The starting design is an 81-residue helical minibinder aimed at arginine decarboxylase from Enterobacteriaceae, and it has no reliably modelled position on that target. All structures and all gains or losses in binding described here are computed, and none has been checked by experiment.

Target sequence: MMKVLIVESEFLHQDTWVGNAVERLADALSQQNITVIKSTSFDDGYAILSANEAIDCLMFSYQMEQPDEHLSVRQLIGKLHERQQNVPVFLLGDREKATASLDRDLLELVDEFAWILEDTADFIAGRAVAAMTRYRQQLLPPLFNALMKYSDIHEYSWAGAWTPGRRRLH

Starting binder: MTEEEFRAMRERLERMLDRVYELLNKLKAKGGRATKAEREEYRRHVMRAQRSYMRLSSNLRDAGKDKEAEELYNEVSAKEV

This is the structural model for those sequences.
């Protein structure tokens, strides 16, 4: 079953336009048998990913008026990319808060963009399913697997004298 | 996506692979003396490069540039550790 993490501070706030829209998006994903993990902060989302939760798509809202949030977004996406390779990242935009000052460095970390209030929940959910499916089907050059094995072999030799049952350097 | 954007993504992938090989060469020179932090940094860069490849490949195919995506796959597959 595919899992989508959605980070939006207005989750569970039925008194806002964005809160209602993101709940409809979660419902649309759930109707397609996708598990939605709801998070109201980047710190909570980071903790979820750090607890070894595998996800198939990340969606988040971002507002430029909170500069320390910018660092938290980078930390979240960085944690995701450190642990998982073929996971699309969606930025959910709000036209009233989206400005020409969106950070280009942040946009390089994002795969898809959607307008949370203007795009329908079914449209956004459909794009997420398509992206998850496409990313899972891509052929990965054997170079990356070979490069990763180089890091794994050396990790065990550091442990020294030793823990039985762990793979030793070979 | 525009041709300029594709070119920028390709250049980013190339820079990421260059960084990966720089870190790989440092690990090879140290052998068993490489620290856990150094191996984790290397691992993070390998994963960034892999993700950059997958994004570029996916965007090429979405734009109907399947031949370019195949050429990219072959070019990267020819690289050695």
């Amino acid at each position: 079953m595919m899992k989508v993490l959605i980070v939006e501070s207005e989750f569970l706030h039925q008194d806002t336009w964005v809160g209602n829209a993101v709940e409809r998006l979660a419902d649309a994903l759930s109707q397609q048998n996708i598990t939605v993990i709801k998070s109201t902060s980047f710190d909570d989302g980071y903790a979820i990913l750090s607890a070894n939760e595998a996800i198939d798509c990340l969606m988040f809202s971002y507002q430029m008026e909170q500069p320390d949030e910018h660092l938290s977004v980078r930390q979240l996406i960085g944690k995701l990319h450190e642990r998982q390779q073929n996971v699309p990242v969606f930025l959910l935009g709000d036209r009233e808060k989206a400005t020409a000052s969106l950070d280009r460095d942040l946009l390089e970390l994002v795969d898809e963009f959607a307008w949370i209030l203007e795009d329908t929940a079914d449209f956004i959910a459909g794009r997420a399913v398509a992206a998850m499916t496409r990313y899972r089907q891509q052929l990965l050059p054997p170079l990356f697997n070979a490069l990763m094995k180089y890091s794994d072999i050396h990790e065990y030799s550091w442990a020294g004298a030793w823990t039985p049952g762990r793979r030793r350097l070979h | 996506m525009t041709e300029e954007e594709f070119r920028a993504m390709r250049e980013r992938l190339e820079r990421m692979l260059d960084r990966v090989y720089e870190l790989l060469n440092k690990l090879k020179a140290k052998g068993g003396r490489a620290t856990k932090a150094e191996r984790e940094e290397y691992r993070r860069h390998v994963m960034r490069a892999q993700r950059s490849y997958m994004r570029l490949s996916s965007n090429l195919r979405d734009a109907g540039k399947d031949k370019e995506a195949e050429e990219l796959y072959n070019e990267v597959s020819a690289k050695e550790v």

Each round mutates the incumbent, the best design so far, and is judged against it. Mutations always refer to the binder.

Round 1 makes L24V in helix 1 and D62A in helix 2. Neither original residue has a defined partner, since the starting pose is uncertain. Predicted binding is stronger, and the pair is carried forward. V24 rests against target Y150, while A62 grazes target R134. Small nonpolar side chains may fit these spots more easily, but the credit cannot be divided.

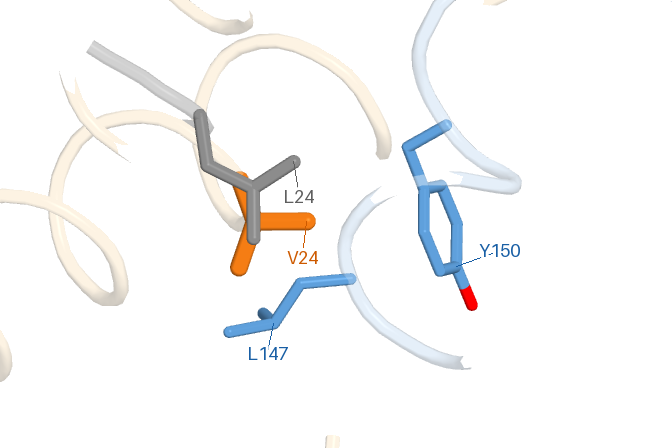
L24V beside target L147 and Y150, with the old side chain gray, the new one orange and target residues blue. Only one of the repeated predictions is pictured each time, with dashes for its possible hydrogen bonds; the text follows the consensus of the predictions, so the two can differ.

Round 2 combines E5D, R55K, S57N and K79R. E5 has no lasting target contact, R55 bonds to the target's E108 backbone and forms a salt bridge with its D111, S57 brushes target Q138, and K79 lies against target L143. Predicted affinity increases, and all four are kept. K55 hydrogen-bonds to the target's V110 backbone and stays beside D111, while N57 gains a hydrogen bond to Q138. D5 and R79 behave like their predecessors. Asparagine's longer reach is a plausible contributor, though it is not tested alone.

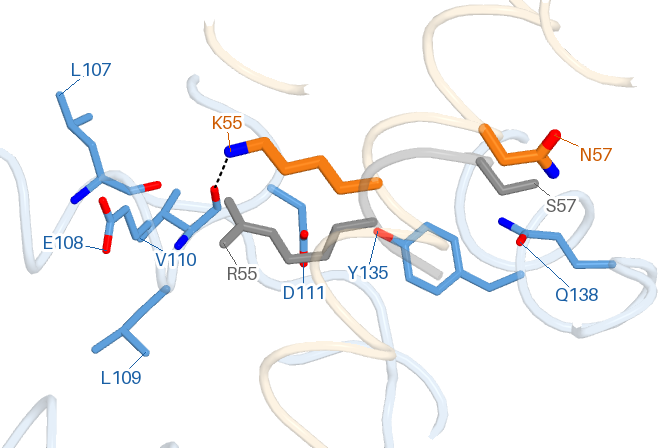
R55K and S57N near target E108, V110, D111 and Q138.

Round 3 introduces R39Y, R43V, Q50S and V81L. On the target, R39 touches S151 and I153, R43 touches M148 and S151, Q50 lies over L140 and F144, and the binder's terminal V81 meets A146, L147 and Y150. The set is predicted to be very harmful. No dependable pose remains, perhaps because the shorter residues at 43 and 50 leave gaps.

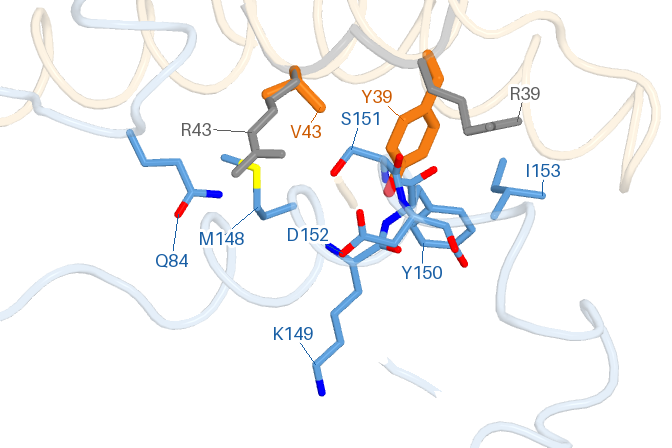
R39Y and R43V overlaid on the earlier pose, near target M148, S151 and I153.

Round 4 pairs R51E with E80L. R51 hydrogen-bonds to target H81 and also contacts target N86, whereas E80 only skims target L143. Computed binding goes down sharply, and the binder's placement becomes uncertain. The charge reversal is the likelier cause, since it removes a hydrogen-bond donor and brings an acid near target D111.

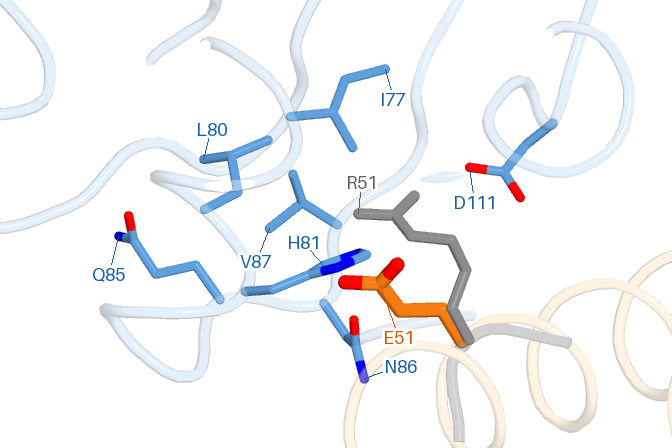
R51E overlaid on the earlier pose, near target H81, N86 and D111.

Round 5 tries V24P, A49S, K55E and V81I. V24 and V81 both touch target Y150, A49 grazes target F144, and K55 sits by the target's V110 backbone and D111. The variant is predicted to bind far more weakly and has no settled pose. Proline may disrupt helix 1, and E55 may repel D111, but neither effect is isolated.

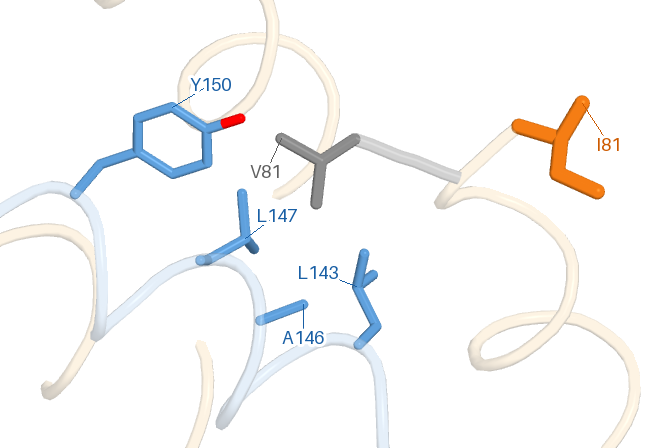
V81I overlaid on the earlier pose, near target A146, L147 and Y150.

Round 6 makes the single mutation L60W, at a helix 2 position with no persistent target contact. Predicted affinity increases greatly, and this design becomes the incumbent. W60 makes no steady contact either. Elsewhere, Q50 gains a hydrogen bond to target Q85 and R51 bonds to that residue's backbone, while M47 leaves target M148. The effect seems indirect: the large ring may steady the binder's fold or adjust how helix 2 is presented.

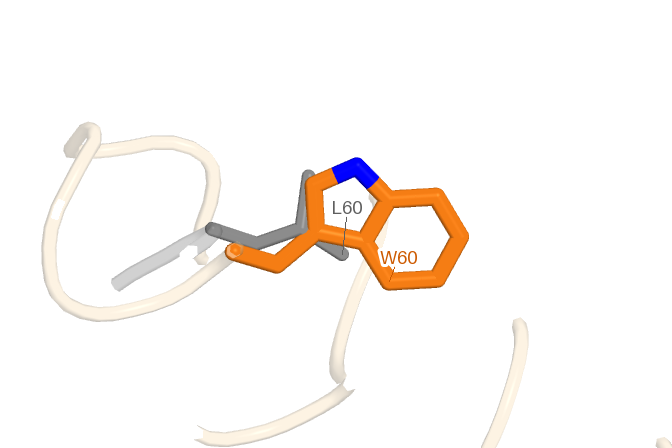
L60W, with no target residue close enough to be drawn.

Round 7 tests Q50D. The glutamine hydrogen-bonds to target Q85 and covers target L140 and F144. Predicted binding is much weaker, with no trustworthy pose. Aspartate is probably too short to do both jobs, and it puts a charge against a hydrophobic patch.

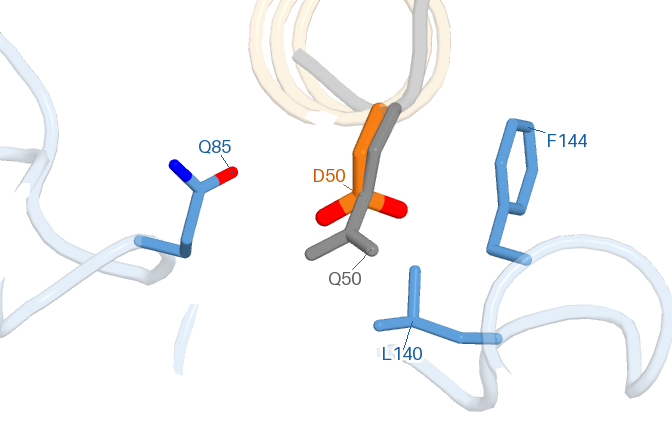
Q50D overlaid on the earlier pose, near target Q85, L140 and F144.

Round 8 makes M54G. The methionine nestles among target Q85, N86, Y135, Q138 and L140, and its backbone bonds to Q138. Computed binding goes down steeply. G54 retains only a faint contact with Q138, and binder Q50 loses its bond to Q85. New backbone bonds from R39 and R51 to the target do not compensate. Glycine likely leaves a cavity and may also loosen the helix.

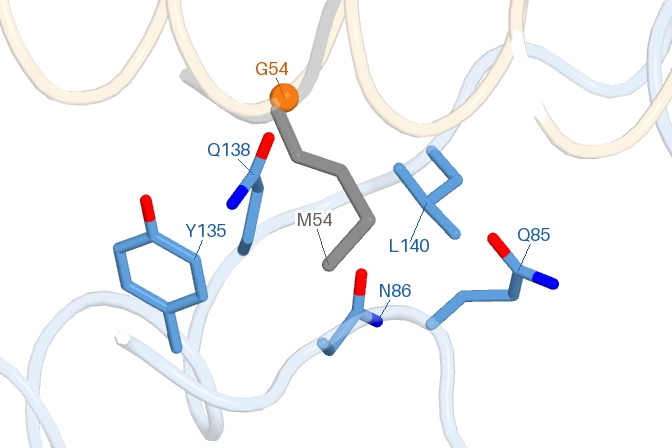
M54G among target Q85, N86, Y135, Q138 and L140.

Round 9 examines R43L, replacing an arginine that leans on target M148. The mutation is predicted to be harmful. L43 touches target S151 and I153 instead, which suggests that arginine's long chain serves this site better than a shorter, branched one.

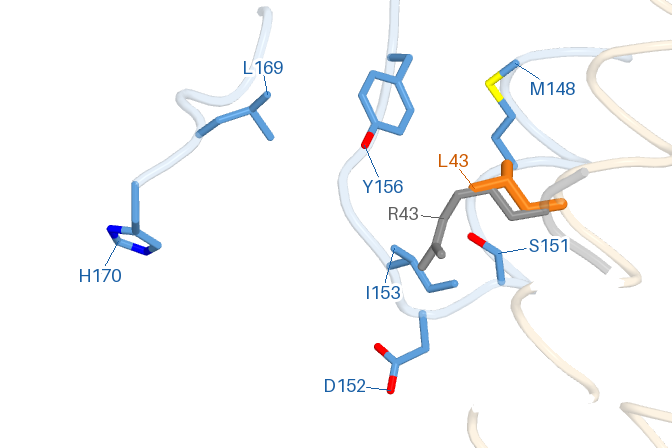
R43L near target M148, S151 and I153.

Round 10 combines V20P, Y21F, K28S and A49V. V20 and K28 contact target L147 and Y150 respectively, while Y21 and A49 lightly touch target L143 and F144. Predicted affinity decreases greatly. The binder shifts, with S28 bonding to the target's W158 backbone and V49 meeting F144. P20 loses its contact, and Q50, R51 and M54 give up contacts with target Q85. A proline distorting helix 1 could explain the move, though the other mutations may contribute.

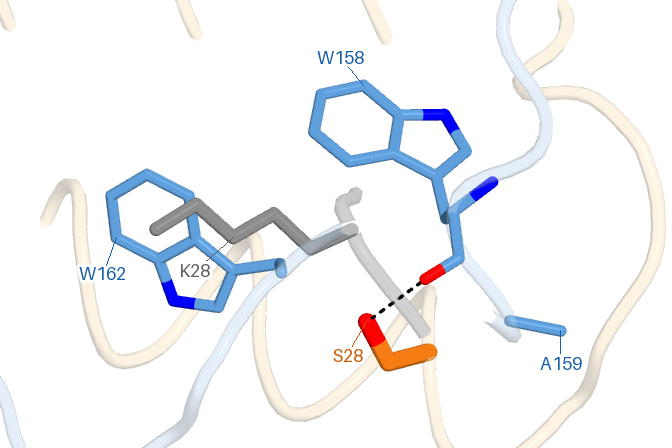
K28S near target W158, A159 and W162, with the old binder overlaid on the new pose.

Round 11 tries S58L. The serine hydrogen-bonds to target R134, as does its backbone, and it tucks against target Y135. This variant is predicted to bind much more weakly, and its position cannot be assigned with confidence. Leucine lacks the hydroxyl and probably crowds a tight site.

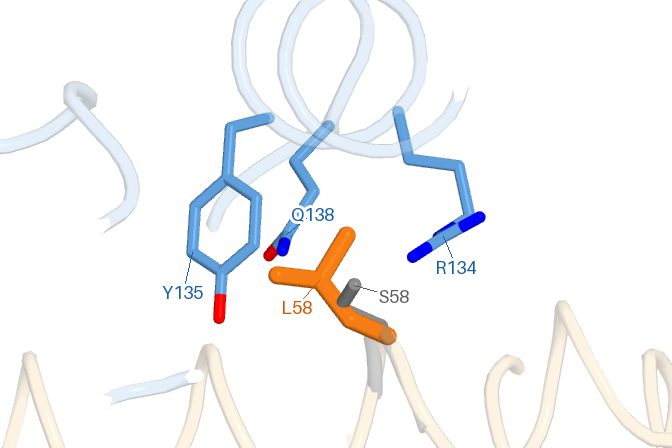
S58L overlaid on the earlier pose, near target R134, Y135 and Q138.

Round 12 makes Y53Q, where the tyrosine spans target L140, P141 and F144. The change is predicted to be strongly harmful. Q53 keeps only F144, and binder M54 and K55 lose contact with target Y135 and D111 respectively. A broad aromatic ring apparently covers this nonpolar patch in a way that a slender amide cannot.

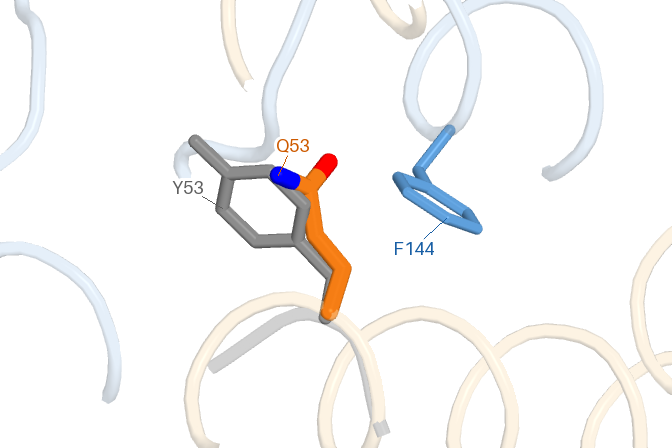
Y53Q beside target F144, with the old binder overlaid on the new pose.

Round 13 pairs L27E with S58A. L27 has no regular partner on the target, while S58 holds target R134 and Y135. Predicted binding is far weaker. The pose moves, E27 grazes target Y150, and A58 makes only slight contact with R134 and Y135, without the hydrogen bonds. Together with S58L, this suggests that the hydroxyl matters as well as small size, although L27E may share the blame.

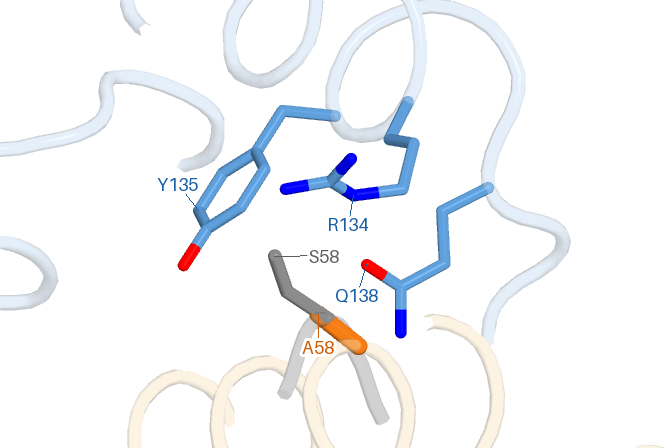
S58A near target R134, Y135 and Q138.

Round 14 brings R39L, A49M, Y53F and M54Y. R39 touches target S151, A49 skims target F144, Y53 covers the patch around target P141, and M54 fills the hollow by target Y135. Computed binding goes down a long way, leaving no credible pose. A rigid tyrosine may not fit where methionine does, but the conservative Y53F cannot be judged in this company.

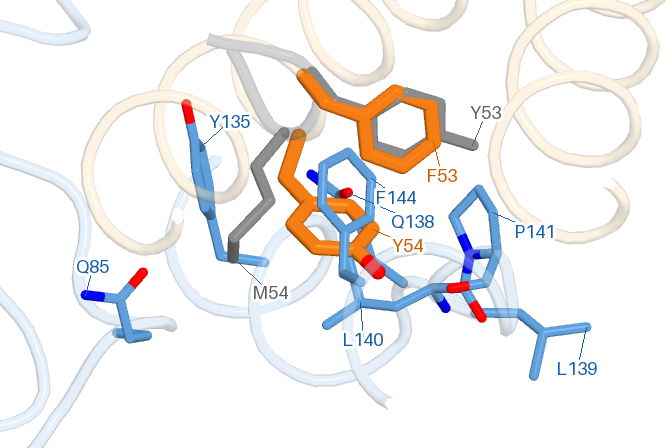
M54Y and Y53F overlaid on the earlier pose, near target Y135, L140, P141 and F144.

Round 15 applies G32W, M54T, Y73L and V81L. Loop residue G32 brushes target W158, M54 occupies its hollow, Y73 in helix 3 lies along target L139, L140 and P141, and V81 meets target A146, L147 and Y150. Predicted affinity decreases markedly, and the docking becomes unreliable. Shortening residues 54 and 73 probably costs nonpolar contact, though no single cause is established.

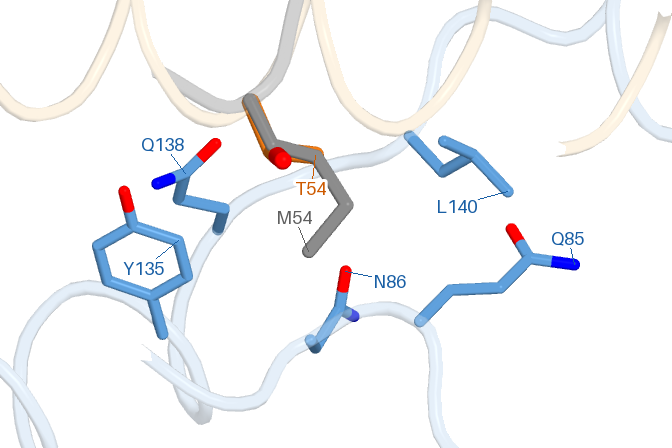
M54T near target Q85, N86, Y135, Q138 and L140.

Round 16 pairs R12Y with Y42I. R12 contacts target E108, and Y42 lies against target L147 and S151 while hydrogen-bonding to the L147 backbone. The pair is predicted to bind more weakly. Y12 only grazes E108, and I42 touches target Y150 and S151 but cannot supply the hydroxyl bond. Binder Q50 and R51 also lose their bonds to target Q85, so lost polar anchoring is a reasonable explanation.

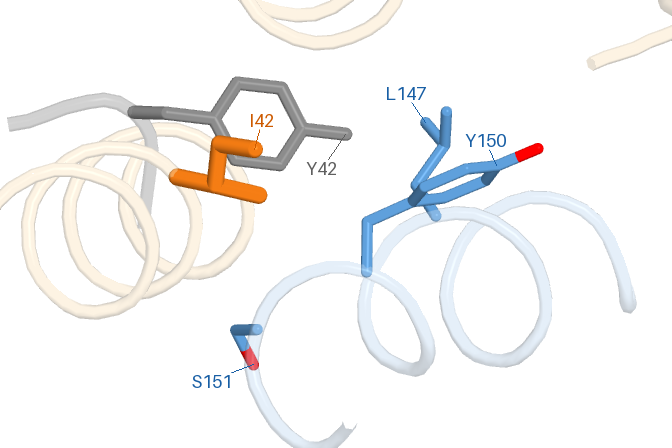
Y42I near target L147, Y150 and S151.

Round 17 makes V46I and A62R. V46 sits against target L147 and M148, and A62 against target R134. Computed binding goes down. I46 keeps the same partners, while R62 forms a salt bridge with target E112 but approaches the positive target residues R127 and R134. Repulsion may outweigh the bridge, or the larger isoleucine may fit less well.

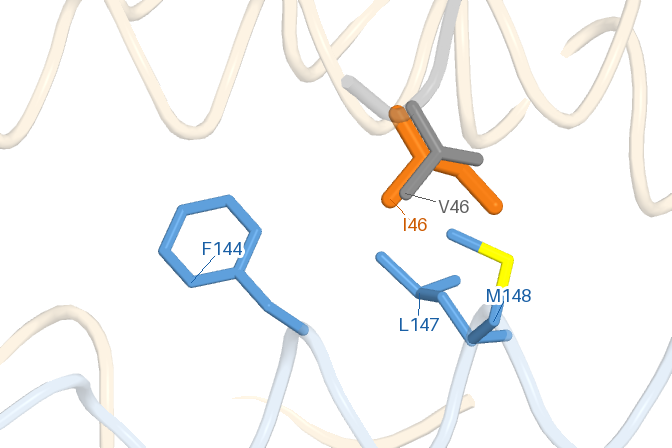
V46I near target F144, L147 and M148.

Round 18 combines R43K with A62D, at positions touching target M148 and R134 respectively. Predicted binding is weaker. Yet K43 keeps M148 and adds target S151, and D62 forms a salt bridge with R134. These contacts do not explain the decline, and they show that an added charge pair need not improve a design.

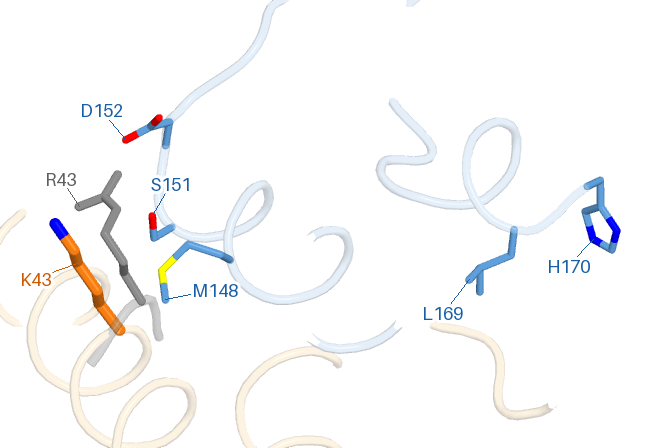
R43K near target M148, S151 and D152.

The best design overall is the incumbent from round 6, carrying E5D, L24V, R55K, S57N, L60W, D62A and K79R. It has a confidently modelled interface and is predicted to bind far more tightly than the starting design.

Final binder: MTEEDFRAMRERLERMLDRVYELVNKLKAKGGRATKAEREEYRRHVMRAQRSYMKLNSNWRAAGKDKEAEELYNEVSAREV

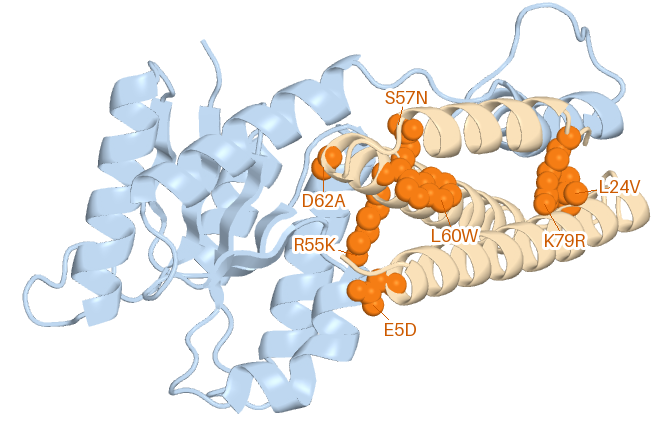
The whole final complex, with the target pale blue, the binder pale orange and side chains that differ from the start as orange spheres.

Against this target, the predictions favor an interface centered on binder helix 2, with nonpolar cover bordered by hydrogen bonds. Single mutations give the firmest guidance. Position 50 suits a long neutral amide that reaches target Q85, and position 53 an aromatic ring over target L140, P141 and F144. Position 54 suits a long, flexible hydrophobic chain beside target Y135, and position 58 a small hydroxyl residue for target R134. Arginine is preferred to leucine at 43, and tryptophan to leucine at 60, even though that ring lies outside the interface.

With less certainty, the predictions favor positive side chains at 51 and 55 near target D111, tyrosine at 42, asparagine at 57 and alanine at 62. Binder V20, V24, V46, Y73, V76 and V81 complete the nonpolar cover along the target stretch from L139 to Y150. The changes to avoid are shortening the central side chains, adding bulk at 58, and placing acids at 50 or, probably, at 51 and 55. Prolines in helix 1 and either charge at 62 also appear unfavorable, though these are seen only alongside other mutations.